Researcher: The target is a HigB family toxin from a type II toxin-antitoxin system, possibly just one domain of it, and the binder is a nanobody.

Target sequence: MKIAGLGLLHDFMKRRPDSKTPLQTWVALVRNANWEKNTDIRQMSGSASFVGDRRVVFNIKGRRYRLDVKVSYKRQLVQVIRVGTHADYDKWRF

Starting nanobody: QVQLVESGGGLVQPGGSLRLSCAASGSTSGILSIGWYRQAPGEQRESVASMLIIGFAEYADSVKGRFTISRDNAKNTVALQMNSLKPEDTAVYYCHARVLQRGTVREYWGQGTQVTVSS

Predicted complex (target, then binder):
């Protein structure tokens, strides 16, 4: 998969240095993946939440951080929408 | 396994420039970050510059504006261009990588290259 919005990840890494390795691990895994359907995402990340139309929330560093993305299977693209703490997630709307 | 080999160290006068190179070999497909640390005698090893898998560079405050990290993915090399060198930059410079291997993040170090900035 290709990933867009990596600047949002870098900004969050600067605010939360303990997210740097977990987020880079997620990037490496996603870049080597060829997701064609939602179950492919579940096989890679069993704790992922499907929260709408091709909209997925990943757990990063256990449940400490949340990564909100939009997935295009046709384009093989993952768009980063936002990344936050567990507290930020509780305030998000989808 | 990953092997890291540094080159380009040496002796230079204050205000001079050096270019360090690090060649990565072995199982390099999982590199999360690759960059440079340095250690002066009697001091702790400190991060100097790093290139993240996401394509962003990070720098220690003491080297911002003087040092530039760049990566050649085709050759699996990372370089550190060091300009406006100061005696305080004198250290052994180590290439460092964090690599994802079979679900585990492992760290790899080069053997180091000496940089000496002196009149």

Where is the site?

Modeller: On a helical surface formed by target Leu6, Gly7, His10 and Met13, plus much of the stretch from Lys20 to Asn32. Numbering is sequential along each chain, with no antibody scheme. All structures and effects on binding here are presumably reasonable computed guesses, not measurements.

Researcher: What does I54L in the binder's CDR2 do?

Modeller: It is predicted to be strongly deleterious. Ile54 rests against target Leu6, His10, Met13 and Val27, while the leucine variant has no reliable pose. The contacts do not explain why so mild a swap costs so much.

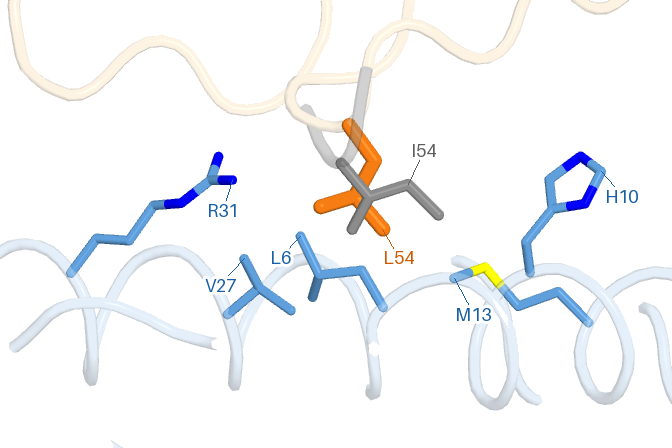
I54L near target Leu6, His10, Met13 and Val27, with the old side chain gray, the new one orange and target residues blue. These views use one predicted model apiece and draw its polar contacts as dashes; the text counts only contacts that most of the models share.

Researcher: And L52A, in the same loop?

Modeller: Predicted binding is greatly reduced. Leu52 packs against target Gln24, which alanine hardly reaches. Binder Ile53 loses its backbone hydrogen bond to Gln24, and binder Glu58 lets go of target His10, although binder Ser29 gains a backbone bond to target Asn32. Leucine's bulk probably helps seat the loop.

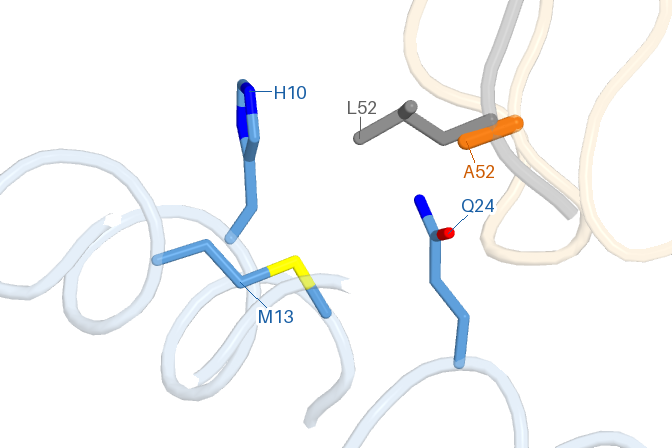
L52A with target His10, Met13 and Gln24.

Researcher: What about L52E?

Modeller: That swap is predicted to be strongly deleterious, and no dependable pose emerges. Glutamate puts a charge where leucine lies against target Gln24, so the position seems to need nonpolar character as well as size.

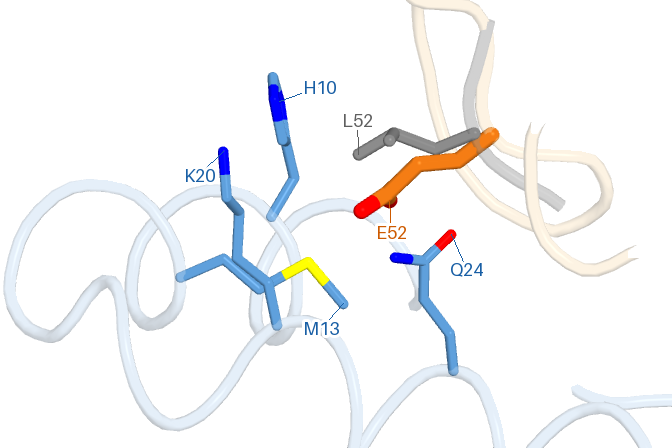
L52E overlaid on the earlier pose, with target His10, Met13, Lys20 and Gln24.

Researcher: How does F56Y in CDR2 fare?

Modeller: Predicted binding is sharply reduced. Phe56 lies on target Leu6, Gly7 and His10, whereas the tyrosine variant cannot be placed with confidence. Glycine lets a ring approach a helix closely, perhaps leaving no room for a hydroxyl.

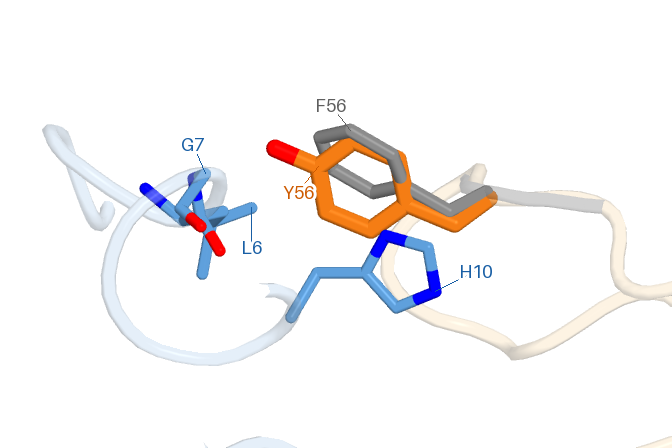
F56Y overlaid on the earlier pose, with target Leu6, Gly7 and His10.

Researcher: What happens with R98K in CDR3?

Modeller: It is predicted to be beneficial, and this variant becomes the best design so far. Arg98 only grazes target Thr21, but Lys98 hydrogen-bonds to it. Lysine keeps the positive charge in a smaller tip that may fit better.

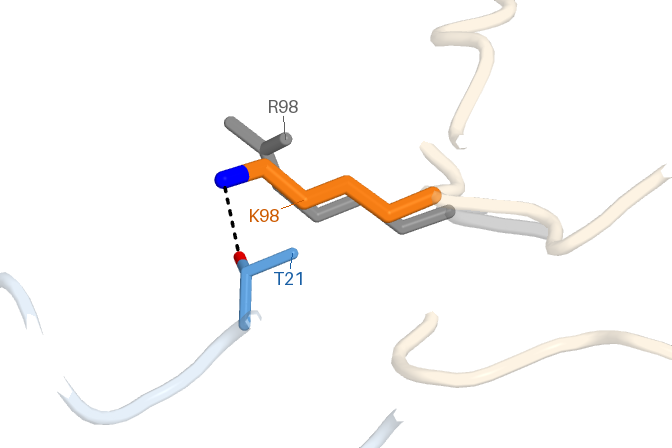
R98K with target Thr21.

Researcher: And L32F+F56V on that design, in CDR1 and CDR2?

Modeller: Predicted binding is greatly reduced. Leu32 touches target Gln24 and Thr25, while Phe32 touches Gln24 and Ala28. Val56 keeps target His10 but misses Leu6 and Gly7. Binder Ile54 also loses target Met13 and Val27, and binder Glu58 stops packing on His10. Thinner hydrophobic coverage may be responsible, but neither swap can be singled out.

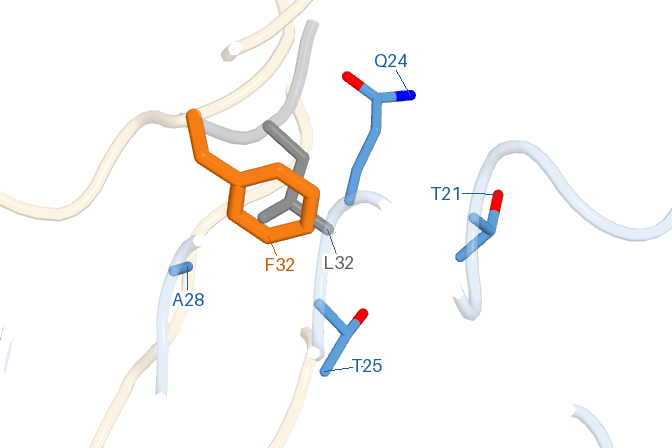
The L32F swap with target Thr21, Gln24, Thr25 and Ala28.

Researcher: What does K98E do?

Modeller: It is predicted to be strongly deleterious, leaving the pose uncertain. Glutamate reverses the charge and cannot donate a hydrogen bond to target Thr21 as lysine can. Either might matter.

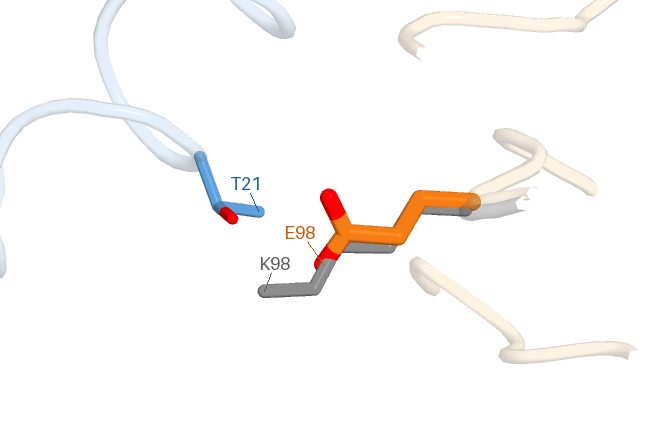
K98E overlaid on the earlier pose, with target Thr21.

Researcher: How about S33D in CDR1?

Modeller: Predicted binding is improved, so Asp33 joins Lys98 in the best design so far. Ser33 scarcely reaches target Gln24, while aspartate hydrogen-bonds to it. A carboxylate is a good acceptor for a glutamine amide, which apparently outweighs binder Leu32 losing contact with target Thr25.

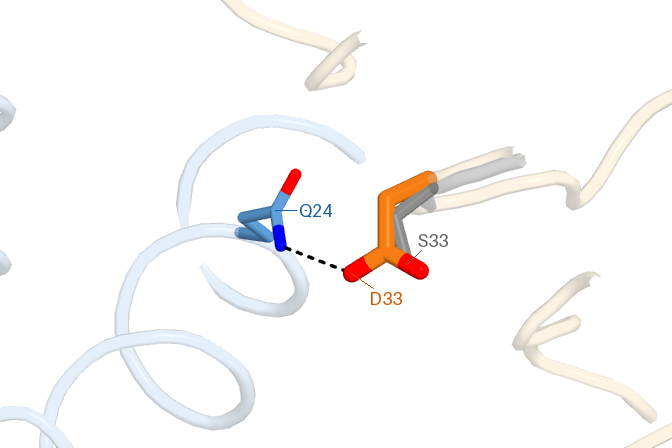
S33D with target Gln24.

Researcher: And I53N in CDR2?

Modeller: It is predicted to be neutral, so Ile53 stays. Isoleucine packs on target Gln24, Val27 and Ala28, and its backbone bonds to Gln24 and Arg31. Asparagine keeps the Gln24 packing and Arg31 bond, loses Val27 and Ala28, and now uses its side chain to bond to Gln24's backbone. Binder Leu32 gains a backbone bond to Gln24, and binder Leu52 moves from Gln24 to target Lys20. Polar gains seem to offset the lost packing.

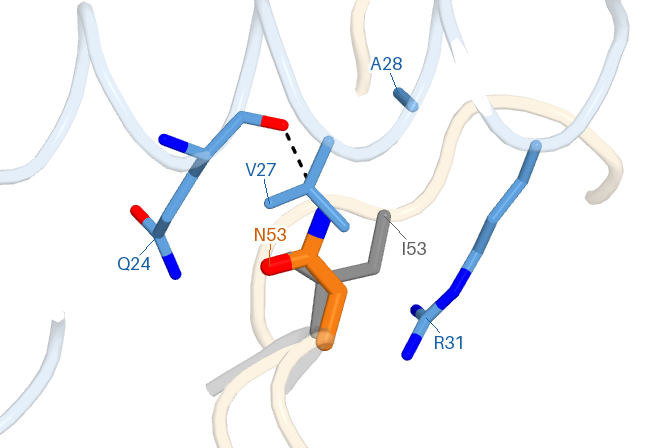
I53N with target Gln24, Val27, Ala28 and Arg31.

Researcher: What about K98Q?

Modeller: Predicted binding is sharply reduced, with no trustworthy pose. Glutamine could in principle replace lysine's hydrogen bond to target Thr21, so positive charge may be what counts, though no salt bridge accounts for that.

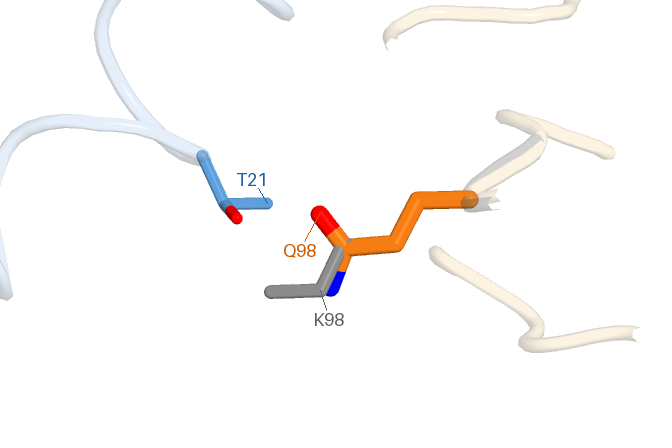
K98Q overlaid on the earlier pose, with target Thr21.

Researcher: What does I54V give?

Modeller: Predicted binding is essentially unchanged, and Ile54 is kept. The shorter valine still meets target Leu6 and Met13 but gives up His10 and Val27, suggesting that those two contacts are dispensable here.

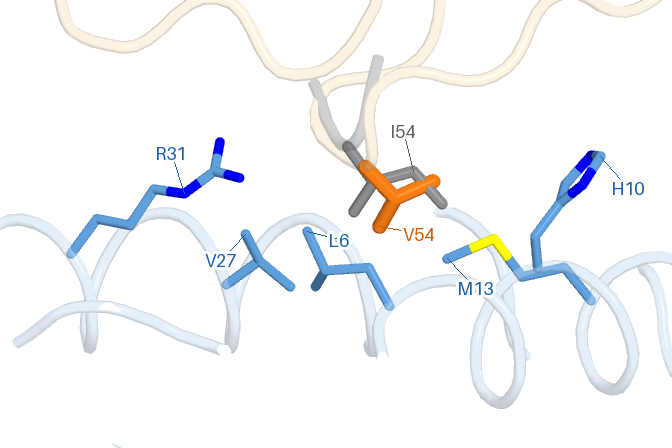
I54V with target Leu6, His10, Met13 and Val27.

Researcher: And G30N+E58D, in CDR1 and CDR2?

Modeller: The pair is predicted to be beneficial, and both swaps enter the best design so far. Gly30 has no stable contact, whereas Asn30 hydrogen-bonds to target Asn32. Asp58 keeps glutamate's hydrogen bond to target His10 and salt bridge to Lys20, but loses the packing on His10. Binder Leu32 regains target Thr25, and binder Leu52 adds Lys20. The new bond and closer fit could both help, so the credit cannot be divided.

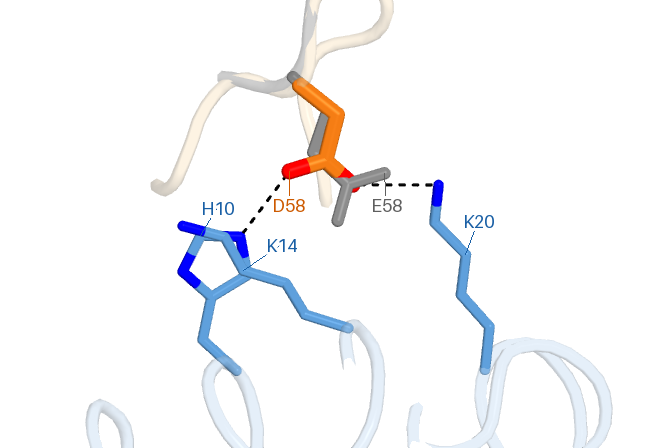
The E58D swap with target His10, Lys14 and Lys20.

Researcher: How does D33Y do on that design?

Modeller: It is predicted to be strongly deleterious, and the variant finds no convincing pose. Tyrosine replaces the compact partner of target Gln24 with a large ring that may crowd the interface.

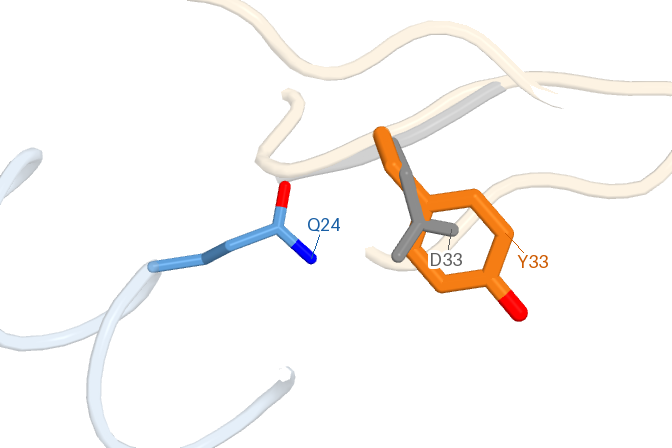
D33Y overlaid on the earlier pose, with target Gln24.

Researcher: And D33V?

Modeller: Predicted binding is greatly reduced. Valine cannot make aspartate's bond to target Gln24 and holds no lasting target contact. The pose shifts, and binder Leu52 loses target Lys20. Taken with serine and tyrosine, this suggests that the position wants something small and polar.

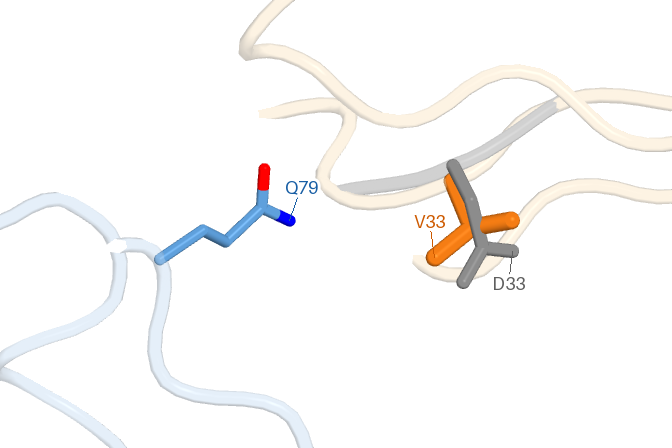
D33V with the old binder overlaid on the new pose, showing target Gln79.

Researcher: What happens with L32R?

Modeller: The swap is predicted to be strongly deleterious, with no credible pose. Leu32 fits against target Gln24 and Thr25, where a long, charged side chain is probably hard to accommodate.

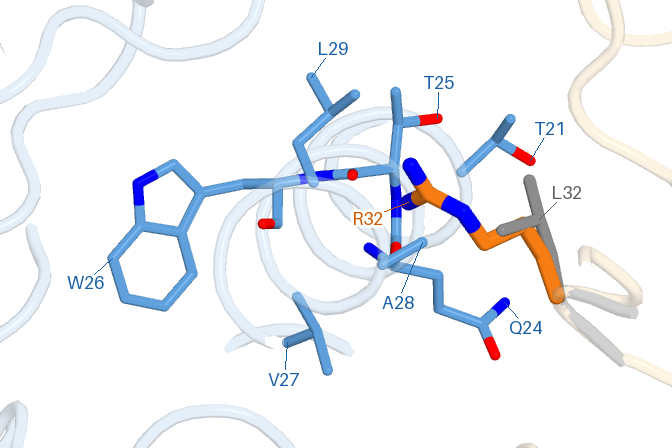
L32R overlaid on the earlier pose, with target Thr21, Gln24, Thr25 and Ala28.

Researcher: What about K98Q now that Asn30 and Asp58 are present?

Modeller: Predicted binding is again sharply reduced, and the pose is again unresolved. The added swaps do not appear to make up for losing the lysine that bonds to target Thr21.

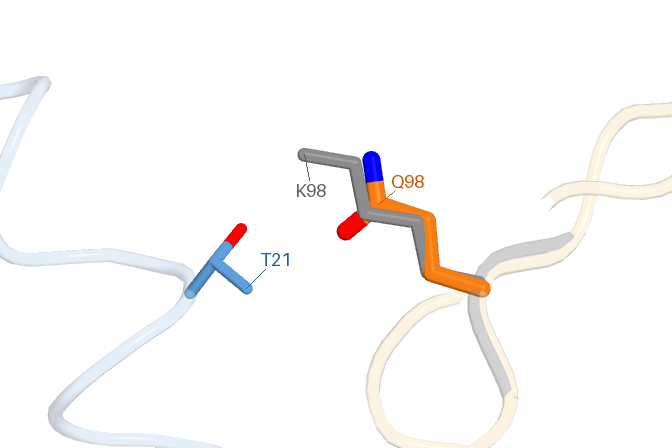
K98Q overlaid on the pose of the design carrying Asn30 and Asp58, with target Thr21.

Researcher: And I54L in this background?

Modeller: Here it is predicted to be neutral, so Ile54 remains. Leucine keeps target Leu6, His10, Met13 and Val27 and adds Leu9, while binder Leu52 loses target Gln24. The same swap is predicted to be very costly in the starting design, so the polar contacts added since may make the interface more forgiving.

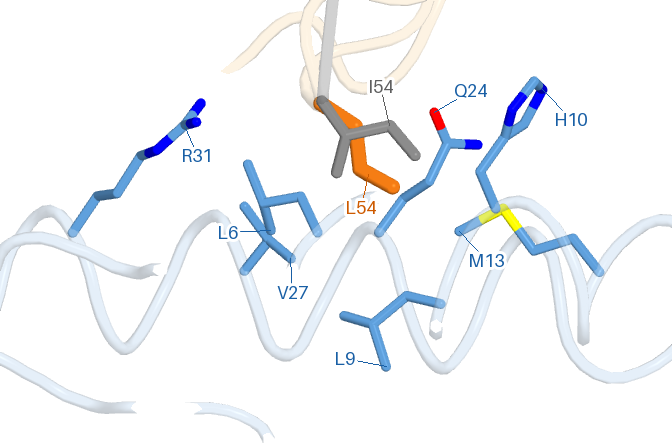
I54L with target Leu6, Leu9, His10, Met13, Gln24 and Val27.

Researcher: Which design is best overall?

Modeller: The one carrying G30N+S33D+E58D+R98K. Its predicted binding is greatly improved over the start, and its interface is modelled with confidence.

Final nanobody: QVQLVESGGGLVQPGGSLRLSCAASGSTSNILDIGWYRQAPGEQRESVASMLIIGFADYADSVKGRFTISRDNAKNTVALQMNSLKPEDTAVYYCHAKVLQRGTVREYWGQGTQVTVSS

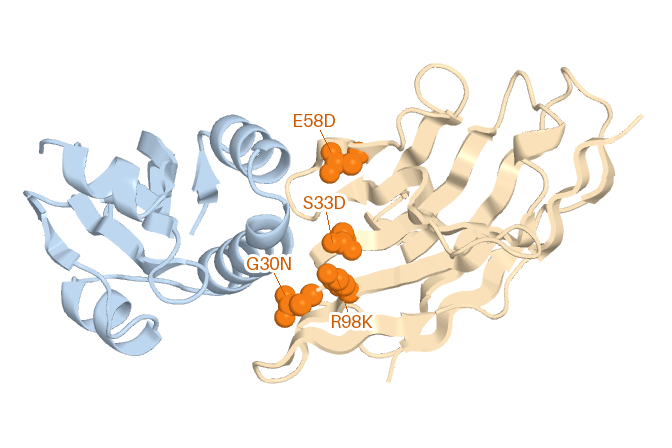
The whole final complex, with the target pale blue, the binder pale orange and the side chains that differ from the start as orange spheres.

Researcher: So what does this target want from a binder?

Modeller: The predictions favor a nonpolar core with well-placed polar partners around it. Binder Ile54 and Phe56 cover the patch around target Leu6 and His10, while binder Leu32 and Leu52 flank target Gln24. Binder Ile53 adds backbone bonds to target Gln24 and Arg31. Binder Leu100 and Val105, never varied, cover target Thr21, Thr25 and Leu29.

Among polar groups, they favor binder Lys98 for target Thr21 and binder Asp33 for target Gln24. Binder Asn30 facing target Asn32, and binder Asp58 facing target His10 and Lys20, are supported only as a pair. There is some latitude for asparagine at binder position 53, and for valine or, depending on background, leucine at 54.

On the binder, the predictions argue against shrinking or charging Leu52, putting arginine at 32, adding a hydroxyl to Phe56, combining Phe32 with Val56, placing bulky or nonpolar residues at 33, and removing the positive charge at 98.